Designing a minibinder for an Acidaminobacter UPF0102 protein

A strand edge poses a double chemical problem: its backbone needs hydrogen-bond partners, while the side chains around it need suitable neighbours. At this site on the target, the UPF0102 protein SAMN03080599_00457 from Acidaminobacter, those side chains range from oily to acidic.

Target sequence: MKRSNIIGAMGEEKAAAFLAADGHEILCRNFRVPGAEIDLITMKNKILYIIEVKASRTKDEDYELLERVDSRKIMRMKKAAGRYLSEHPVYYTEMRMSFLTIQGVGRPSPLIQFIDGSE

Starting binder, 69 residues: AELTAIRPTSYHVRARVLESEGKRVRFRARSSAEALTPVDIYLEFSDGSEVRVPIRIRRGIDITVDADQ

Backbone model:
């Protein structure tokens, strides 16, 4: 297993635990089909969350994982969500494209930033 | 108590923590939104407490906040 895969797996596990503690039901982890990838899909209060997760081992350098989210990225996430829903119909009242970053994964006191997409 | 999470309420907005000691947090926020927009940023601490930090921000304006509770 490559070192980057270990950091990514640790980050996704931490993200799932944070979201579960925050009242999210985890519907799917690592949804991967040709042309579509989603790290986490969750439900809370009938809101469907499509979540990208980024993790870094360091807490003291510029954190490029927080780079700009643009409309192209949002559109790719929406398309991937459509692929998921075609195979797993679920009721929801709102869909959010969300981003979760973890600084210092694997170190004491990691910092989570969760951008839940509410506006 | 230590900062454990930061939650911007807009997907346009992200924050980078510059200093954090106890409940004193200095962070810088950036936005990809074209229009100047009010945004709340919530800080969560290990003791379960939460602090709401309202800002107004747009693309091209970095905002540095000193929050001290």
């Amino acid at each position: 297993m490559k070192r980057s895969n270990i950091i990514g797996a640790m980050g996704e596990e931490k993200a799932a635990a944070f979201l579960a503690a925050d009242g999210h039901e985890i519907l799917c982890r690592n949804f991967r089909v040709p042309g579509a990838e989603i790290d986490l899909i969750t439900m809370k209060n009938k809101i469907l969350y499509i979540i990208e997760v980024k993790a870094s081992r360091t807490k003291d350098e510029d954190y490029e994982l927080l780079e700009r989210v643009d409309s192209r990225k949002i559109m790719r996430m929406k398309k991937a969500a459509g692929r998921y829903l075609s195979e797993h119909p679920v009721y929801y009242t709102e869909m959010r494209m969300s981003f979760l970053t973890i600084q210092g994964v694997g170190r004491p006191s990691p910092l989570i930033q969760f951008i839940d997409g509410s506006e | 108590a230590e900062l454990t999470a930061i939650r911007p309420t807009s997907y346009h907005v992200r924050a980078r923590v510059l200093e954090s000691e106890g409940k004193r947090v200095r962070f810088r926020a950036r936005s990809s939104a074209e229009a100047l927009t009010p945004v709340d940023i919530y800080l969560e601490f290990s003791d379960g407490s939460e602090v709401r930090v309202p800002i107004r921000i747009r693309r091209g304006i970095d905002i540095t906040v000193d929050a001290d509770q």

All structures and binding effects described here are computed predictions, not measurements. The binder's first strand initially pairs with target Ile112 and Phe114. Each mutant alters the best binder so far, called the current lead.

Does Pro8Ile, in the first strand, at least match the starting design?

Prediction: Yes, it surpasses it and becomes the current lead. Isoleucine keeps proline's contacts with target Gln113 and Ile115 and adds backbone hydrogen bonds to Phe114 and Asp116. Proline has no backbone NH, so replacing it probably lets the strands pair further.

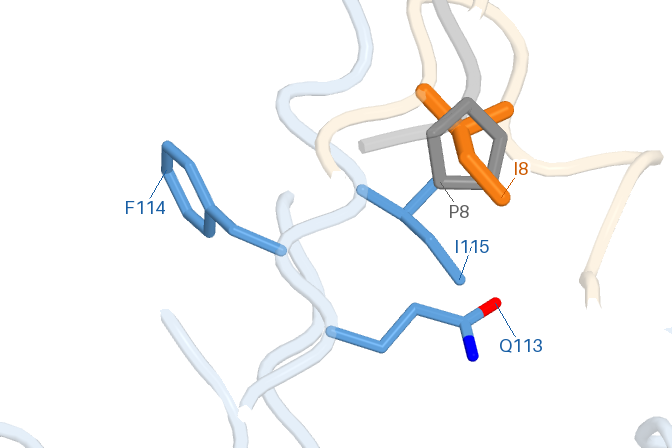
Pro8Ile, with the old side chain gray, the new one orange, and target Gln113, Phe114 and Ile115 blue. In every panel, a dashed line is a polar contact in that particular model; the discussion ignores those that don't recur across predictions.

Does Ile6Lys, in the same strand, weaken the interaction?

Prediction: Yes, severely. Ile6 rests against target Leu111 and pairs with the backbone of Ile112 and Phe114. The mutant cannot be placed reliably, perhaps because a charge suits this oily stretch poorly.

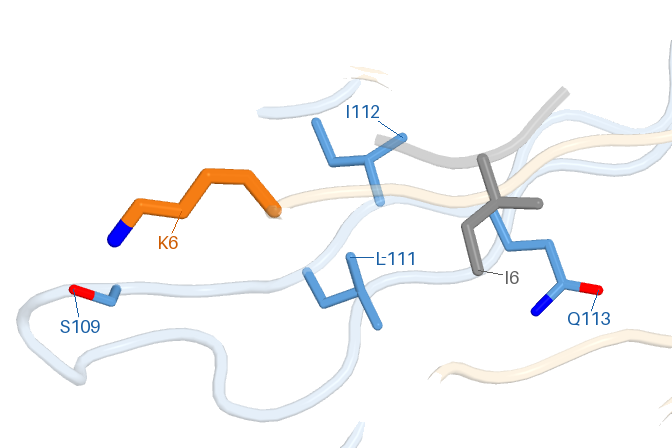
Ile6Lys overlaid on the lead's pose, beside target Leu111, Ile112 and Gln113.

What is the verdict on Thr4Val, early in the first strand?

Prediction: Neutral; binding is about level, and the lead stays. Both residues hydrogen-bond to target Ile112 through the backbone, so threonine's hydroxyl appears dispensable.

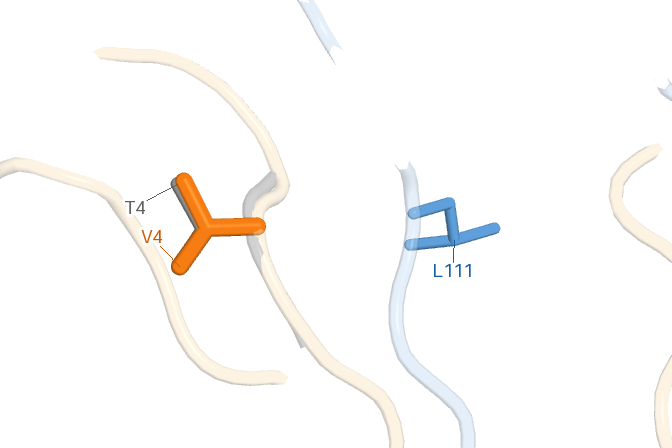
Thr4Val beside target Leu111.

Does combining Arg7Glu in the first strand with Leu18Phe in the second gain or lose affinity?

Prediction: It loses a great deal, and no dependable bound structure emerges. Arg7 forms a salt bridge with target Asp22, which glutamate would probably repel. Binder Leu18 has no consistent target contact, but its mutation may share the blame.

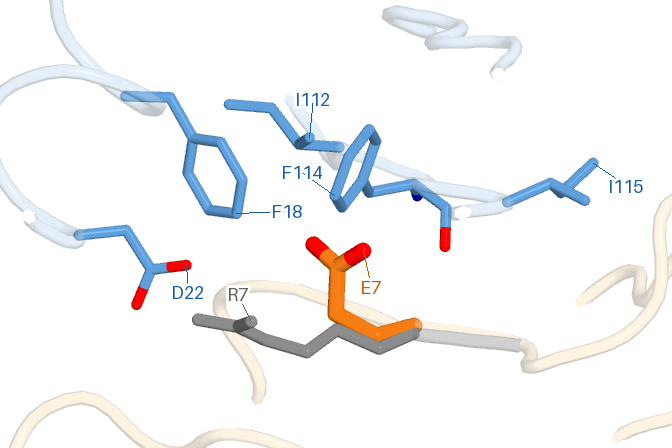
Arg7Glu overlaid on the lead's pose, near target Phe18, Asp22 and Phe114.

Should Tyr11Leu, in the loop after the first strand, be avoided?

Prediction: No, it boosts modelled binding and is carried forward. Tyrosine lies against target Val69 and Phe99, whereas leucine meets Phe99 and Gly117. A smaller, wholly nonpolar side chain may fit this patch more comfortably.

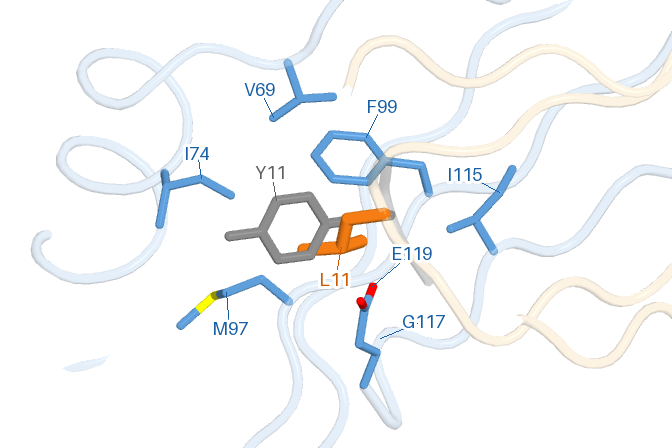
Tyr11Leu among target Val69, Ile74, Phe99 and Gly117.

Is the first-strand mutant Ile8Ser at least as good as the current lead?

Prediction: No, it falls far short and has no trustworthy placement. Serine could in principle keep the backbone bonds to target Phe114 and Asp116. The loss suggests that isoleucine's packing against Gln113 and Ile115, or its preference for strands, also matters.

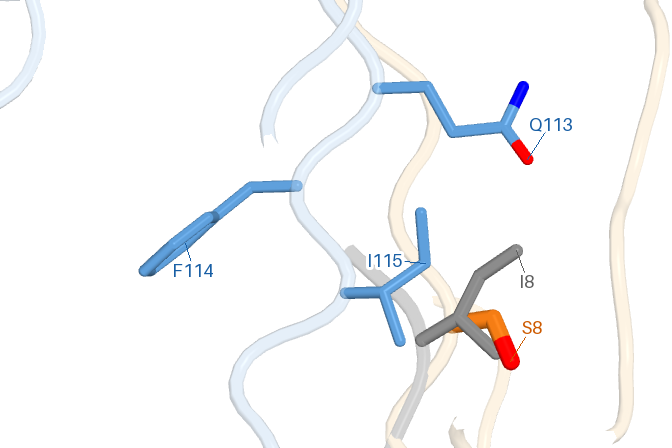
Ile8Ser overlaid on the lead's pose, beside target Gln113, Phe114 and Ile115.

Do Ile6Val in the first strand and Thr9Ser just beyond it weaken the interaction?

Prediction: Yes, it weakens. Val6 keeps the backbone pairing but no longer reaches target Leu111. Ser9 gains hydrogen bonds to target Ser118 and Glu119. The lost packing may outweigh these additions, though neither mutation is tested alone.

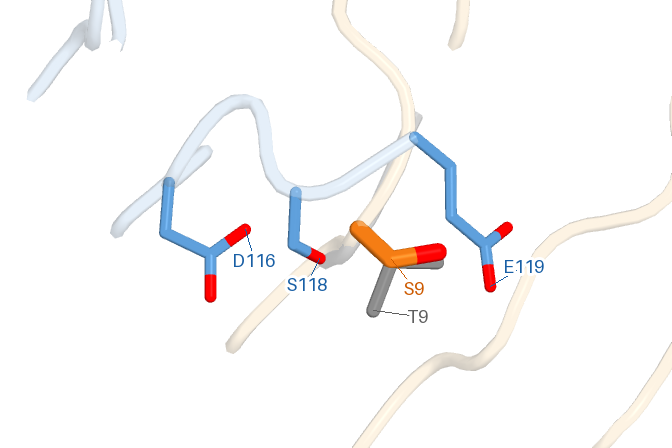
Thr9Ser beside target Asp116, Ser118 and Glu119.

What verdict goes to Ile6Val paired with Thr9Pro?

Prediction: Strongly unfavourable, with no clear binding mode. Thr9 bonds to the backbone of target Glu119, an arrangement that proline's rigid ring and missing NH could disrupt. The previous mutant also carries Val6, so the extra damage points to proline.

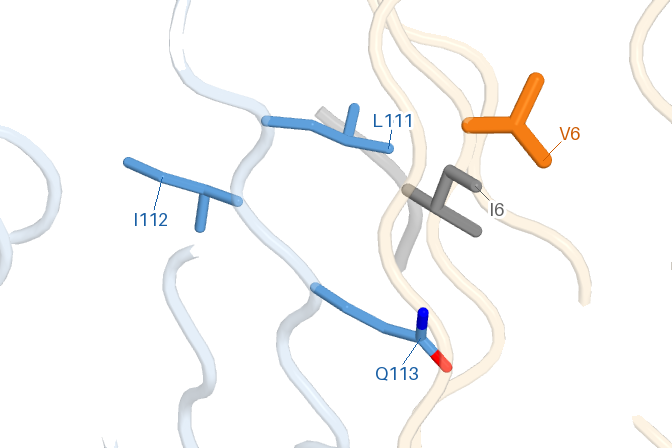
Ile6Val overlaid on the lead's pose, beside target Leu111, Ile112 and Gln113.

Is affinity gained or lost with Arg7Asn in the first strand and Ser10Leu in the following loop?

Prediction: It is lost to a clear degree. Asn7 gives up the salt bridge to target Asp22 and only grazes Phe18, where arginine makes fuller contact. Leu10 presses against target Glu119, which serine merely brushes. Either the shorter reach or an oily group beside an acid could be responsible.

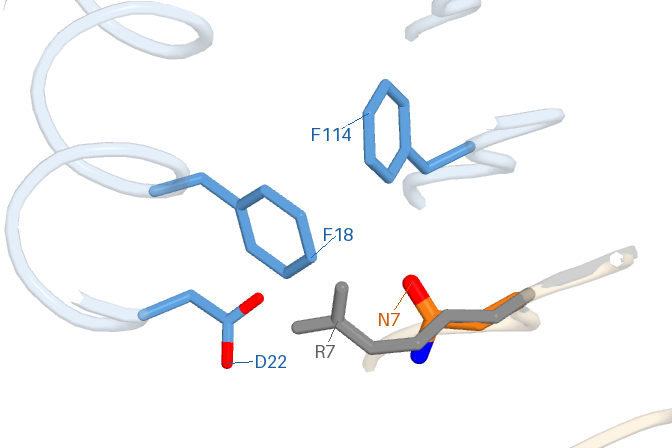
Arg7Asn near target Phe18, Asp22 and Phe114.

Should the pairing of Leu11Ala in the loop and Arg16Ala in the second strand be avoided?

Prediction: Yes, expected binding drops sharply. Ala11 retains target Gly117 but loses Phe99, and binder Thr9 trades its backbone bond to target Glu119 for one to Ser118. Position 16 exchanges a faint contact with target Asp62 for packing against Glu64. Uncovering Phe99 is a plausible cause, but the two mutations cannot be separated.

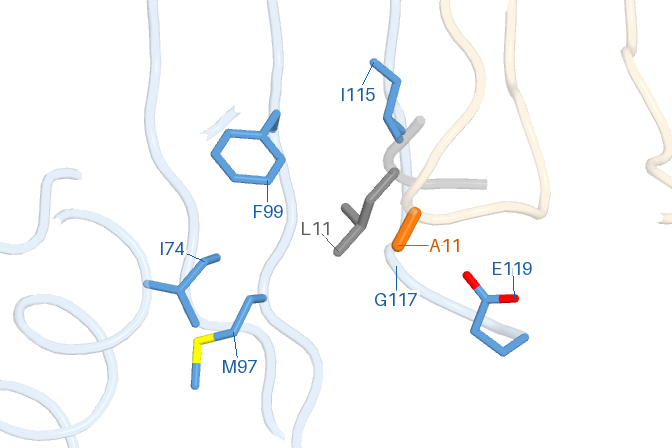
Leu11Ala among target Met97, Phe99, Ile115 and Gly117.

Does the loop mutant Ser10Asp clear the bar set by the current lead?

Prediction: No, it falls short. Serine skims target Ile115 and Glu119, while aspartate skims Ile115 and Asp116. Binder Thr9 also loses its backbone bond to target Glu119, suggesting that another negative charge near these acids unsettles the loop.

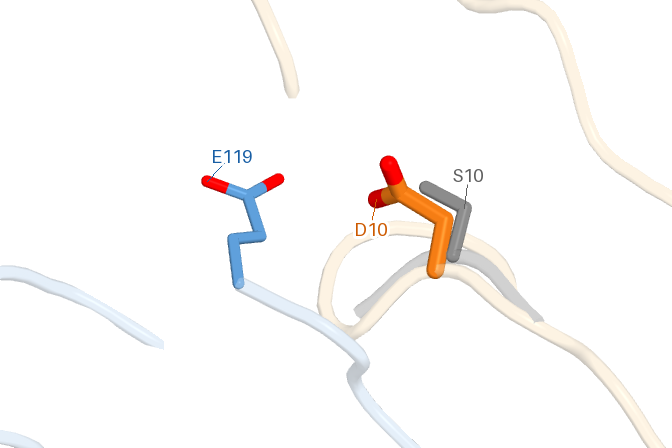
Ser10Asp beside target Glu119.

Do His12Tyr in the loop and Arg30Leu in the third strand weaken the interaction?

Prediction: No, it tightens, and both join the lead. Neither histidine nor tyrosine at position 12 makes lasting contact with the target. Arg30 makes none either, but Leu30 settles against target Tyr63. That new hydrophobic contact may explain the gain, although an indirect contribution from binder Tyr12 remains possible.

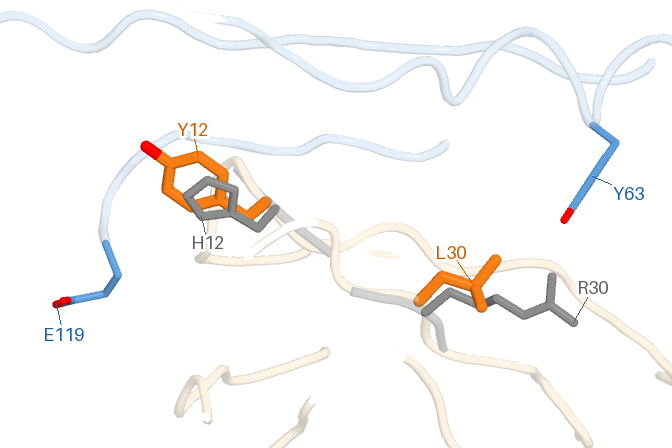
Arg30Leu and His12Tyr with target Tyr63 and Glu119.

What is the verdict on Ser10Ala in the loop with Glu44Tyr in the fourth strand?

Prediction: Favourable; computed binding rises, and both are kept. Ala10, like serine, lightly touches target Ile115 and Glu119. Binder Glu44 hardly reaches target Phe18, but Tyr44 lies against both Phe18 and Asp22, and binder Arg7 gains a salt bridge to target Asp116. An aromatic ring probably suits Phe18 and Asp22 better than an acid does, though alanine may also help.

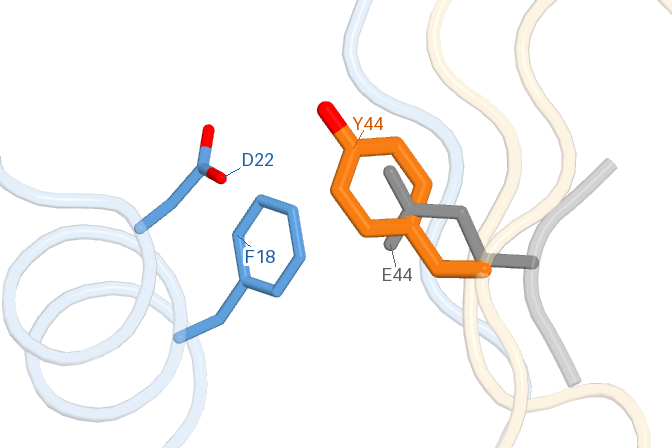
Glu44Tyr beside target Phe18 and Asp22.

Does Arg7Lys, in the first strand, gain or lose affinity?

Prediction: It loses affinity despite conserving the charge. Lysine still touches target Phe114 but bridges to Asp22 instead of Asp116, and it sits near the target's own positively charged Lys44. Binder Tyr44 also loses contact with target Asp22. Arginine's longer reach and broad tip seem to position the charge better.

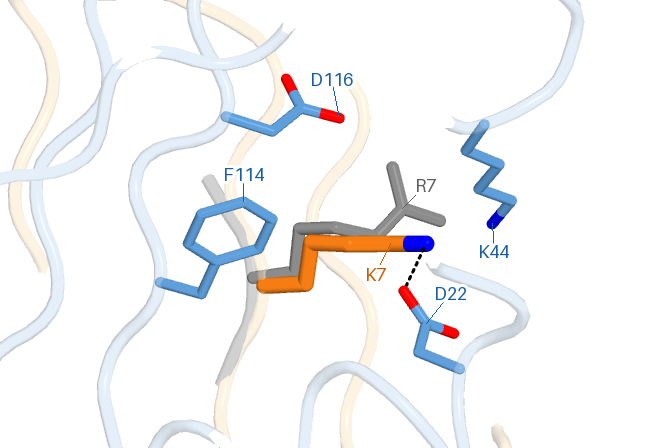
Arg7Lys among target Asp22, Lys44, Phe114 and Asp116.

Should Ile8Phe in the first strand with Arg16Asn in the second be avoided?

Prediction: Yes, modelled binding falls steeply. Phe8 keeps isoleucine's packing partners and backbone bonds, while Asn16 meets target Glu61 in place of arginine's glancing contacts with Asp62 and Leu66. The contacts do not explain so large a loss.

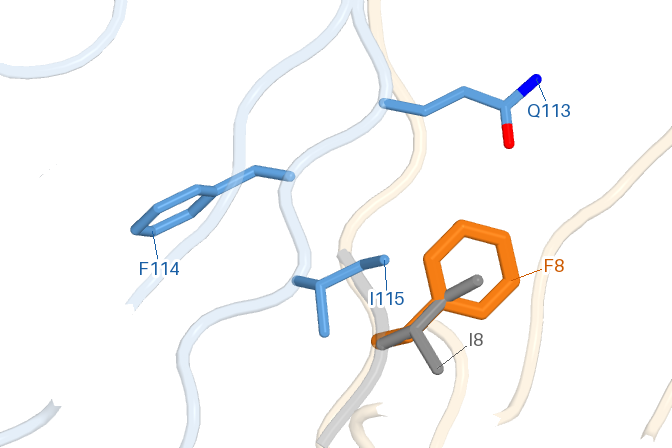
Ile8Phe beside target Gln113, Phe114 and Ile115.

Does a mutant with Leu11Asp in the loop and Arg14Phe in the second strand measure up to the current lead?

Prediction: No, it falls far below it. Asp11 loses target Phe99, and binder Thr9 loses its backbone bond to target Glu119. Phe14 touches target Leu66 and Ile115 but cannot make arginine's hydrogen bond to the Leu65 backbone. A charge at an oily patch and the missing bonds could each contribute.

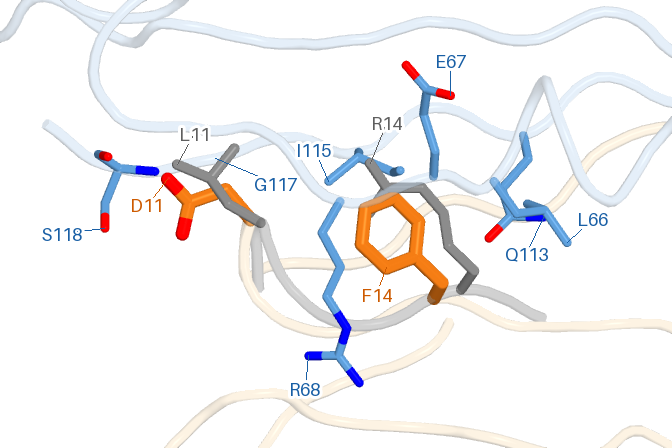
Arg14Phe and Leu11Asp near target Leu66, Ile115, Gly117 and Ser118.

The best design overall carries Pro8Ile, Ser10Ala, Tyr11Leu, His12Tyr, Arg30Leu and Glu44Tyr. It is predicted to bind far better than the start, with a confidently modelled interface.

Final binder: AELTAIRITALYVRARVLESEGKRVRFRALSSAEALTPVDIYLYFSDGSEVRVPIRIRRGIDITVDADQ

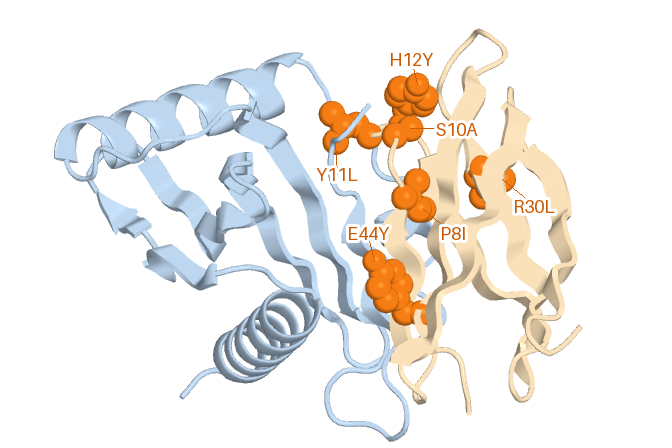
The final complex, with the target pale blue, the binder pale orange and side chains that differ from the start as orange spheres.

The predictions favour a binder whose residues 4 to 9 pair with the target backbone from Ile112 to Glu119. Isoleucine is the preferred choice tried at binder positions 6 and 8, and threonine at 9, while position 4 accepts threonine or valine. Position 7 favours arginine, which reaches target Phe114 and Asp116.

Around that strand, the models favour hydrophobic contacts: binder Leu11 on target Phe99, and binder Leu3 and Val17 on target Leu111. Binder Tyr44 covers target Phe18, and binder Leu30 rests on target Leu66 in the final model, though each arrives with a second mutation. Binder Arg14 adds a hydrogen bond to the target backbone.

The predictions argue against proline at binder positions 8 or 9, lysine at 6 or 7, serine at 8 and aspartate at 10. With less certainty, because the evidence comes from double mutants, they also discourage acids at 7 or 11, shorter side chains at 6, 7 or 11, and phenylalanine at 8 or 14.